The target is CutA, a divalent-cation tolerance protein from Actinomycetes, and the binder is a nanobody of 126 residues.

Target sequence: MTAENVVVTTTTDSEDAARSLAAGAIEARLGACAQVLGPVTSVYRWEGAVQTEPEWRVEIKTTARRSEELTAHLLEHHTYDTPEVITTPITGGSPAYLSWLAEETR

Starting nanobody: DVQLVESGGGLVQAGGSLRVSCAASGRTVIITATGWFRQAPGKEREFVAAIRLRNDITYYADSVKGRFTISRDSAKNTVYLQMNSLKPEDTAVYYCAAGSGYRRMDPAEESNYRYWGQGTQVTVSS

Computed backbone of the complex, before any changes:
């Protein structure tokens, strides 16, 4: 509750899946802007073994007020068994952009 | 650290129904899928049905589609297999198994299941 604006980040295993999650979040007005980045290289340990795999990252700018609903939306449409959906605060930004962000996620 | 206990097996006449249950205890939050496998005498263990716990998507072997239904009660950490229209060839020991996937584990692949119950006998008489 200390940040008014947040980035919600999720990761998936194809560009098409990432674009679909981004579009759905914006169409539902759960985010103001979504950026798809990838491929990125993910390095992680799973069941004792280090994995190195390509993934696609979706970063969605939204308000703290919408973030729980956005998280639920992303989880509902995600295809991973153990999906990453994490929230980070936006601690500042250009005023016009942040005003627009709040308006589009009202 | 995850324990699975099957129950509900028994003897039933062909055409009958039986429900087996799989209760999970321990660190159940790590489980992403629960499946049922069966092994008849002299045969290899085979996939029967599975459910993904996050979204309740279900999977069935062709031999049981339309006759068996997998479901769960998340409050009880229990998965059920309702077996209808039973045939003598359904006679087997039924094993509950649980696994953890990252992306999408293959629910029919038994090597993806780390935790196994002791099995419950189902016998279908003609």
């Amino acid at each position: 509750m200390t940040a008014e604006n947040v980035v919600v980040t999720t990761t998936t295993d194809s560009e098409d899946a990432a674009r679909s999650l981004a579009a759905g979040a914006i169409e539902a007005r759960l985010g103001a802007c979504a950026q798809v980045l990838g491929p990125v290289t993910s390095v992680y340990r799973w069941e004792g073994a280090v994995q190195t795999e390509p993934e696609w990252r979706v970063e969605i700018k939204t308000t703290a007020r919408r973030s729980e609903e956005l998280t639920a939306h992303l989880l509902e449409h995600h295809t991973y068994d153990t999906p990453e959906v994490i929230t980070t605060p936006i601690t500042g930004g250009s005023p016009a952009y942040l005003s627009w962000l709040a308006e589009e996620t009202r | 650290d995850v324990q699975l206990v099957e129950s509900g097996g028994g003897l039933v006449q062909a055409g009958g129904s039986l429900r087996v249950s799989c209760a999970a205890s321990g660190r159940t939050v790590i489980i992403t899928a629960t499946g049922w496998f069966r092994q008849a005498p002299g045969k290899e263990r085979e996939f029967v049905a599975a459910i993904r716990l996050r979204n309740d998507i279900t999977y069935y072997a062709d031999s049981v589609k339309g006759r068996f239904t997998i479901s769960r009660d998340s409050a009880k950490n229990t998965v059920y297999l309702q077996m209808n229209s039973l045939k003598p060839e359904d006679t087997a020991v039924y094993y509950c198994a649980a696994g953890s996937g990252y992306r999408r584990m293959d629910p029919a692949e038994e090597s993806n299941y780390r935790y196994w119950g002791q099995g419950t006998q189902v016998t279908v008489s003609s």

Numbering runs sequentially along each chain and follows no antibody scheme. The site centres on the target loop from H78 to P83, which includes the acidic D81. Around it lie the aromatic Y44 and W46, the acidic D13, E53 and E55, and the helical L75. The nanobody meets this surface with T32 in CDR1, R52 and R54 in CDR2, and positions 101 to 105 in CDR3.

Every structure and every change in binding described here is a computational prediction, and none has been checked by measurement. Each trial makes a pair of mutations in the running best, initially the starting nanobody, and is compared with it. Mutated residues always belong to the binder, and the partners they contact belong to the target.

## Trial 1: T32K and R103Q

The binder's T32 rests against the target's D81. R103 forms a salt bridge with D13, lies against E53 and Y80, hydrogen-bonds to the P54 backbone and pairs its own backbone with that of D81. The mutations are predicted to destabilize the complex severely, and the variant cannot be placed reliably. Glutamine removes a positive charge from acidic surroundings, while lysine may be too long for position 32.

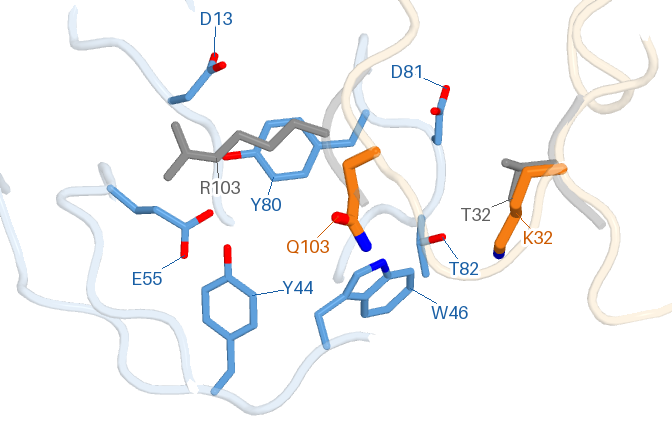
R103Q and T32K laid onto the earlier pose near target D13, Y80 and D81, with old side chains gray, new ones orange and target residues blue. Only one of the repeated predictions is pictured each time, with dashes for its possible hydrogen bonds; the text counts only contacts that most of the models share.

## Trial 2: G101R and Y102F

G101 hydrogen-bonds through its backbone to T82. Y102 lies against Y44, W46 and Y80, hydrogen-bonds to E55 and makes backbone hydrogen bonds with D81 and T82. Predicted binding is greatly reduced, with no dependable binding geometry. Phenylalanine lacks the hydroxyl that can bond to E55, and arginine may crowd a backbone that runs close to the target.

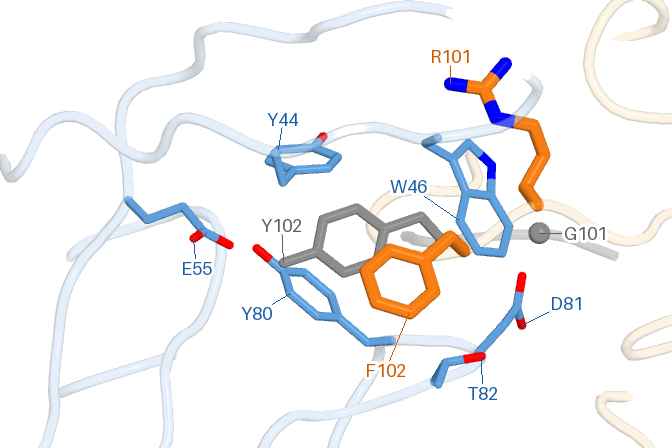
Y102F and G101R with target Y44, W46, E55 and T82.

## Trial 3: T32H and R54H

T32 touches D81, while R54 rests on P83 and hydrogen-bonds to the backbone of L75, H78 and Y80. The modelled interaction gets much weaker and the placement becomes uncertain. Arginine can donate hydrogen bonds to several backbone carbonyls at once, which the shorter histidine probably cannot match. A ring at position 32 may add to the cost.

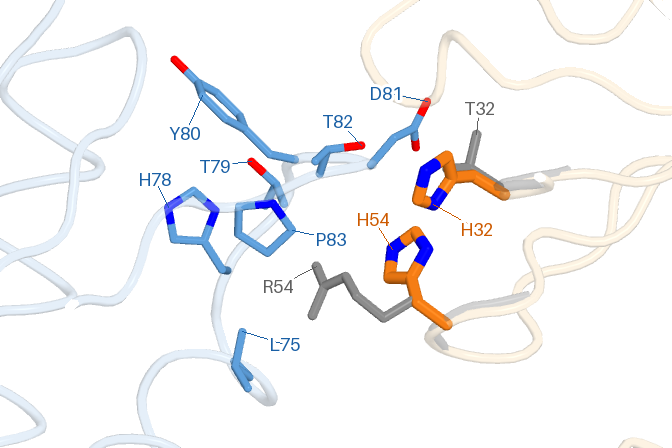
R54H and T32H laid onto the earlier pose near target L75, H78, Y80 and D81.

## Trial 4: R52Y and R104N

R52 forms a salt bridge with D81. R104 forms one with D13 and also lies against T79, hydrogen-bonding to it. This pair is expected to reduce affinity sharply, and no trustworthy complex emerges. Both replacements are neutral, so the lost pairing with the target's aspartates is a plausible cause.

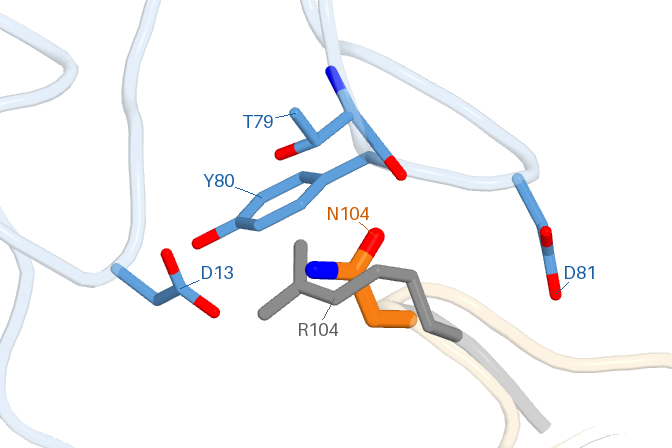
R104N with target D13, T79, Y80 and D81.

## Trial 5: R54M and G101Y

R54 holds the target backbone at L75, H78 and Y80, and G101 bonds to T82. The change is predicted to be strongly deleterious, leaving the nanobody's position unresolved. Methionine is long, but its side chain cannot donate hydrogen bonds, and tyrosine may not fit where glycine sat.

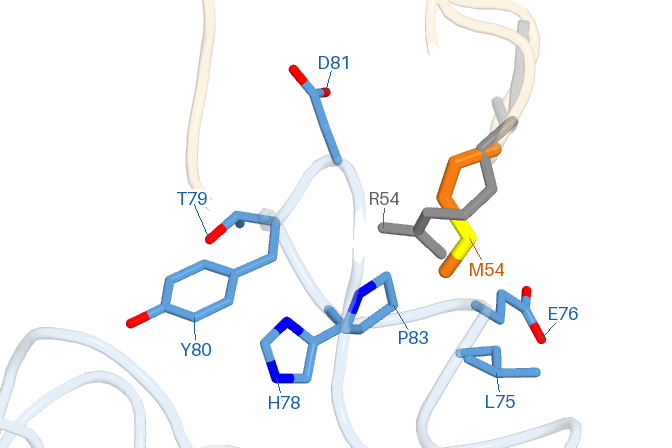
R54M with target L75, H78, Y80 and P83.

## Trial 6: T32S and R104K

T32 contacts D81, and R104 engages D13 and T79. Predicted binding is reduced. S32 still touches D81, but K104 only grazes T79 and D81, having lost both the salt bridge and the hydrogen bond. Although the mutations are not tested separately, this suggests that position 104 needs arginine's reach and broad guanidinium group as well as its charge.

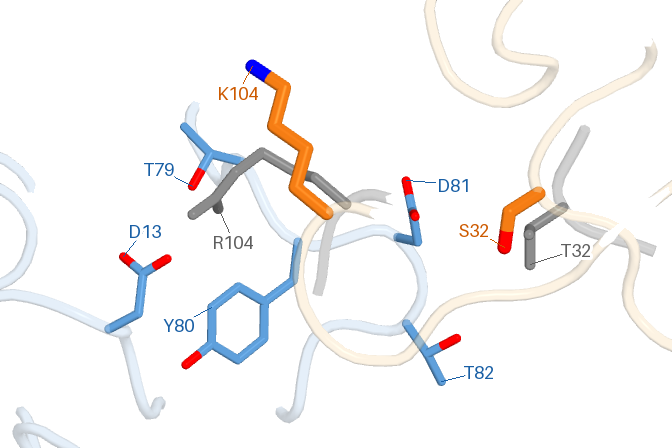
R104K and T32S with target D13, T79 and D81.

## Trial 7: G101D and R103K

G101 bonds to T82, and R103 spans D13, E53 and Y80. The modelled interaction gets far weaker, with no settled arrangement of the two proteins. Lysine preserves the charge at 103, whereas aspartate brings a negative charge close to the target's D81. Repulsion is a reasonable guess, though this trial cannot divide the blame.

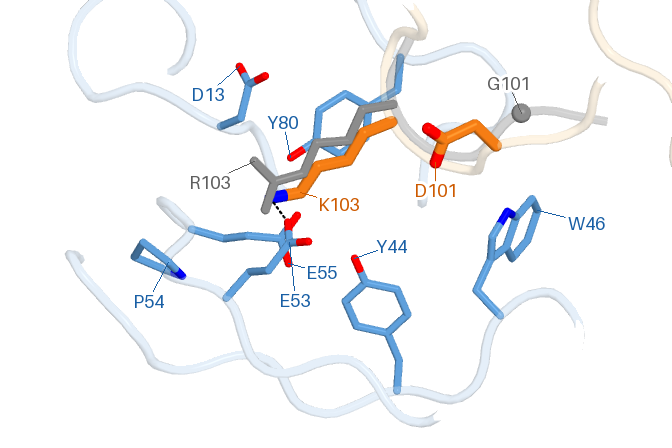
R103K and G101D with target D13, E53, E55 and Y80.

## Trial 8: G101S and M105I

Both original residues bond through their backbones, G101 to T82 and M105 to D81. The pair is predicted to be roughly neutral, so the running best stays. S101 keeps the T82 bond and adds a hydrogen bond to D81, while I105 makes only faint contact with D81. A gain and a loss may cancel here, and position 101 appears to have room for a small polar side chain.

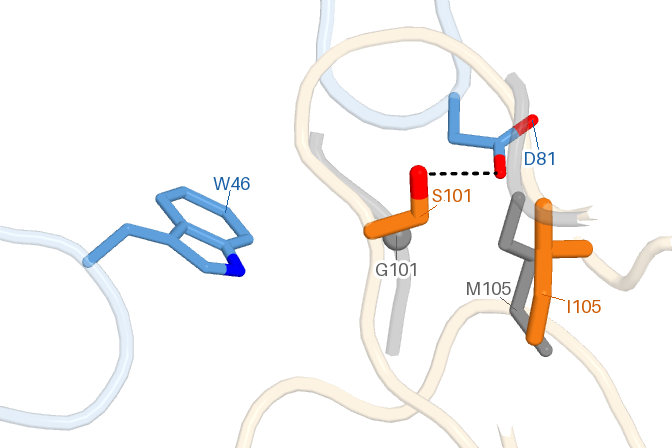
G101S and M105I with target W46 and D81.

## Trial 9: G101D and R103W

G101 sits against T82, and R103 supplies a salt bridge to D13. These mutations are expected to reduce affinity greatly, and the model finds no convincing fit. Adding an acid while replacing a base with a bulky neutral ring probably makes CDR3 a poor match for this acidic surface.

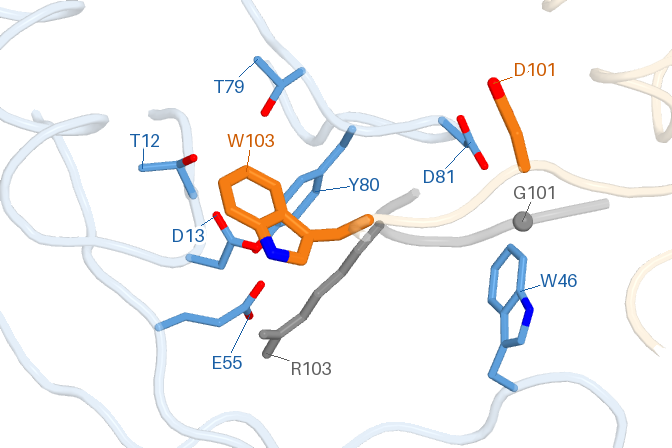
R103W and G101D laid onto the earlier pose near target D13, Y80 and D81.

## Trial 10: R52H and Y102K

R52 pairs with D81, while Y102 contacts Y44, W46, Y80 and E55. The complex is predicted to be heavily destabilized, and its geometry is unreliable. Histidine is short and mostly uncharged, so it may lose the D81 salt bridge. Lysine could complement E55 but offers no flat face to the target's rings.

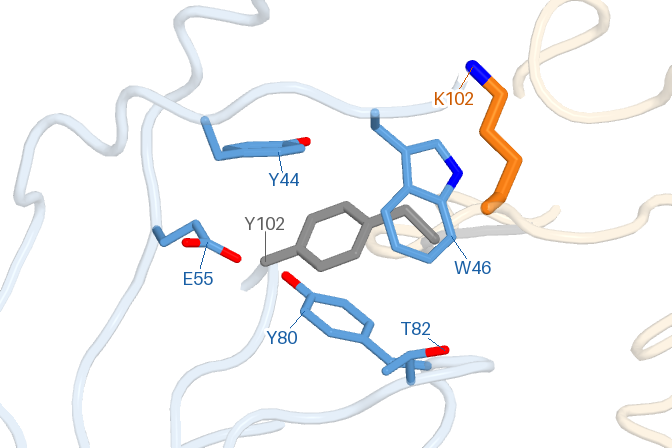
Y102K with target Y44, W46, E55 and Y80.

## Trial 11: T32K and Y102H

T32 lies beside D81, and Y102 reaches past the target's aromatic residues to E55. Predicted binding is much reduced, without a credible docked structure. Histidine keeps a ring but may fall short of E55. T32K also appeared in trial 1, which casts suspicion on it without isolating its effect.

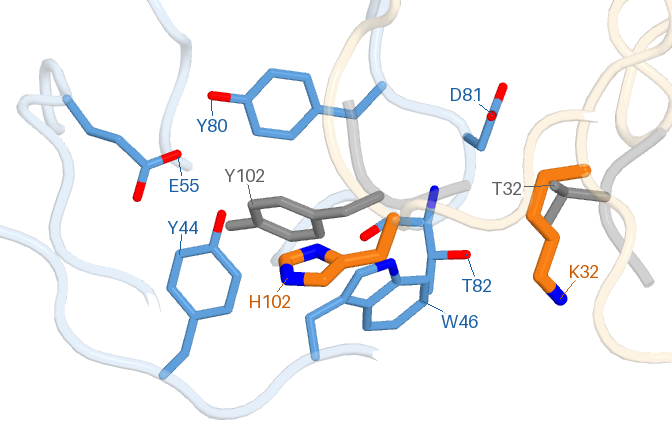
Y102H and T32K with target Y44, W46, E55 and D81.

## Trial 12: T32H and Y102V

Again the original residues are T32, against D81, and Y102, against Y44, W46, Y80 and E55. The result is predicted to be highly deleterious, and the binding mode is left in doubt. Valine has neither the length nor the polar tip of tyrosine, and histidine may crowd position 32.

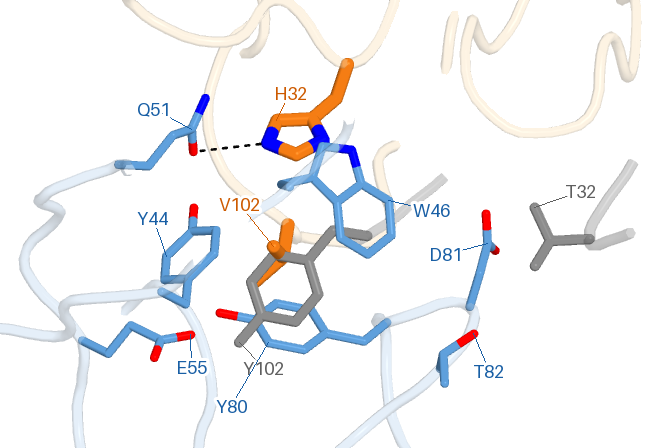
Y102V and T32H with target Y44, W46, Y80 and D81.

## Trial 13: R103K and M105I

R103 forms its salt bridge with D13 and bonds to the P54 backbone, and the backbone of M105 bonds to D81. The modelled interaction gets stronger, and both mutations enter the running best.

K103 now forms a salt bridge with E53. It gives up the D13 salt bridge and the P54 bond, but still touches D13 and Y80 and pairs its backbone with D81. I105 keeps its backbone bond to D81, and the binder's T32 gains a hydrogen bond to the same aspartate. Sharing out the acids may help, since the binder's R104 already serves D13. Neither mutation is tested alone, but the acceptance of K103 here points to G101D as the likely problem in trial 7.

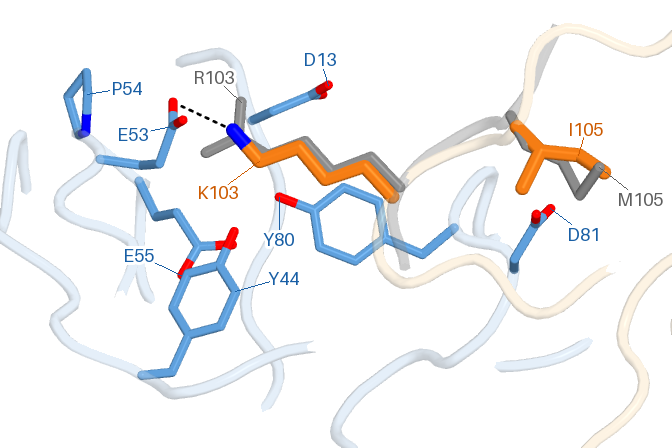
R103K and M105I with target D13, E53, Y80 and D81.

## Trial 14: R54Y and G101I

R54 bonds to the backbone of L75, H78 and Y80, and G101 to T82. A steep reduction in affinity is expected, and the variant has no well-defined placement. Tyrosine's hydroxyl is unlikely to replace arginine's spread of hydrogen bonds, and branched isoleucine may push CDR3 away from the target loop.

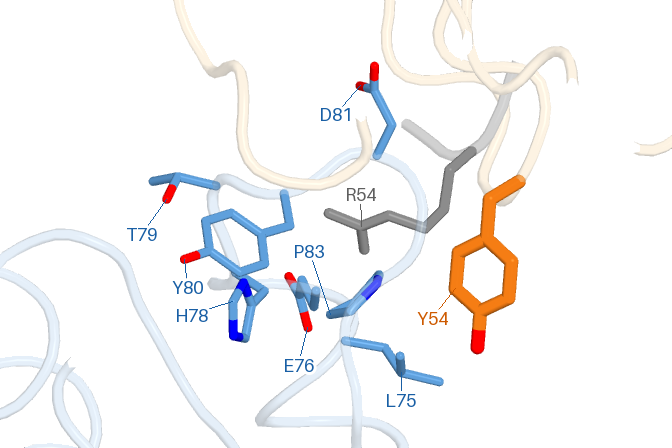
R54Y with target L75, H78, Y80 and P83.

## Trial 15: R52K and Y102R

R52 forms a salt bridge with D81. In the running best, Y102 touches Y44, W46, Y80 and T82 and hydrogen-bonds to E55. The pair is predicted to stabilize the complex, and both mutations are carried forward.

K52 lies against D81 and preserves the salt bridge. R102 forms salt bridges with E53 and E55, hydrogen-bonds to Y44, rests against Y44 and W46, and keeps the backbone bonds to D81 and T82. The gain comes despite losing this position's Y80 contact, the bond from binder T32 to D81, and a backbone bond from binder S100 to W46.

Arginine plausibly suits this spot because its flat, charged end can lie against rings while pairing with glutamates. The lysine in trial 10 had the charge without that shape, although it came with R52H. Here too the credit cannot be split between the mutations.

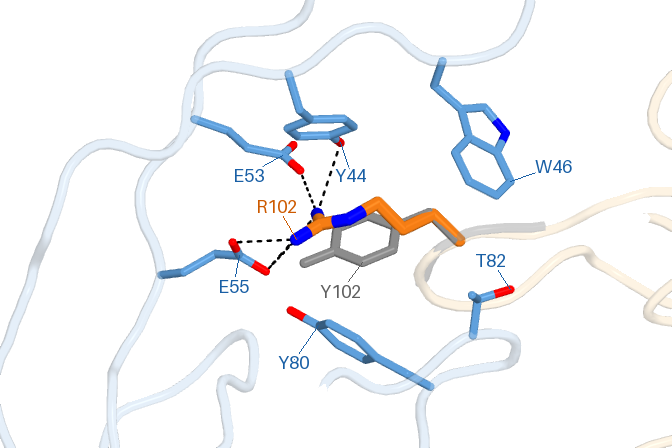
Y102R with target Y44, W46, E53 and E55.

## Trial 16: G101I and R102I

G101 bonds to T82, and R102 engages Y44, W46, E53 and E55. Predicted binding is drastically reduced, and the complex cannot be modelled with confidence. Isoleucine at 102 cannot pair with the glutamates, and at 101 it again adds bulk where space seems limited.

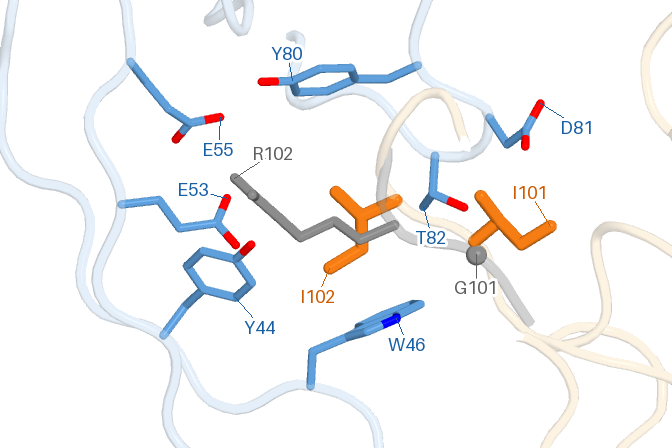
R102I and G101I with target Y44, W46, E53, E55 and T82.

## Trial 17: I105N and S111E

I105 bonds to D81 through its backbone, while the binder's S111 has no lasting contact with the target. The mutations are expected to enhance affinity, and both join the running best. N105 keeps the same backbone bond, and E111 makes no steady contact either, so the contacts do not explain the gain.

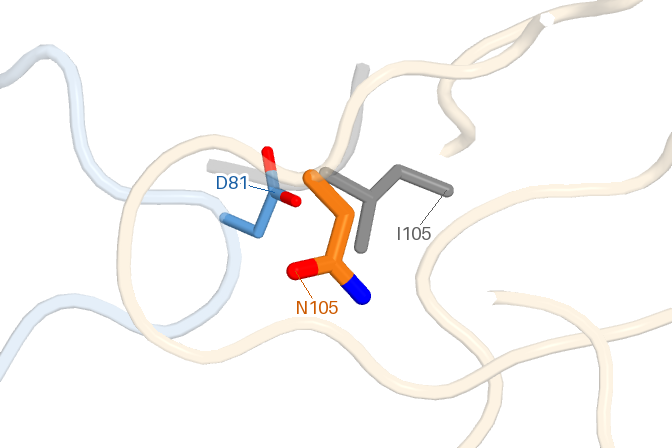
I105N with target D81.

## Trial 18: R54L and R102M

R54 holds the target backbone at L75, H78 and Y80, and R102 pairs with E53 and E55. The modelled interaction gets much weaker, with no reliable orientation, so the running best stands. Hydrophobic side chains might still touch P83 or W46, but they cannot supply the arginines' hydrogen bonds and salt bridges.

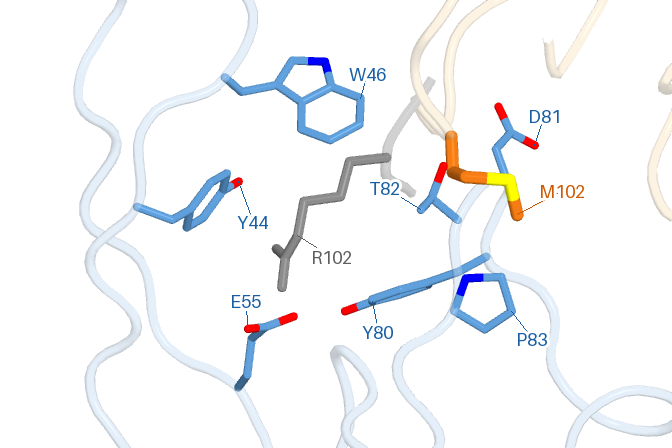
R102M laid onto the earlier pose near target Y44, W46, E55 and Y80.

## The overall best

The best design comes from trial 17 and differs from the start by R52K, Y102R, R103K, M105N and S111E. Its predicted binding is greatly improved over the starting nanobody, and its interface is modelled with confidence.

Final sequence: DVQLVESGGGLVQAGGSLRVSCAASGRTVIITATGWFRQAPGKEREFVAAIKLRNDITYYADSVKGRFTISRDSAKNTVYLQMNSLKPEDTAVYYCAAGSGRKRNDPAEEENYRYWGQGTQVTVSS

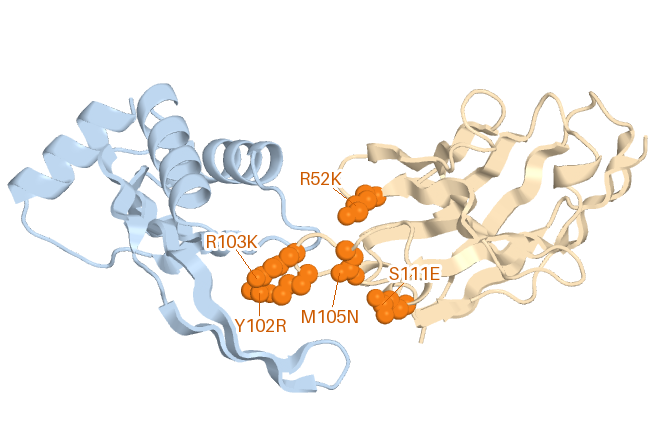
The whole final complex, with the target pale blue, the binder pale orange and the side chains that differ from the start as orange spheres.

## What this target wants from a binder

The predictions favor positive side chains matched in shape to the target's acids. In CDR3, that means arginine at 102 for E53, E55 and the rings of Y44 and W46, lysine at 103 for E53, and arginine at 104 for D13 and T79. In CDR2, they favor lysine or arginine at 52 for D81, and arginine at 54 for the backbone of L75, H78 and Y80.

Backbone hydrogen bonds from binder positions 101, 102, 103 and 105 to the target's D81 and T82 appear to hold CDR3 in place. Small residues are favored nearby, with glycine or perhaps serine at 101 and threonine at 32. Position 105 accepts varied side chains. The best design has asparagine there and glutamate at 111, for reasons the contacts do not reveal.

The predictions argue against bulk at 32 or 101, an acid at 101, and neutral replacements for the basic residues at the interface. Even swapping arginine for lysine depends on position, featuring in predicted gains at 52 and 103 but in a loss at 104. Because every trial changes a pair of residues, these preferences for individual positions remain inferences.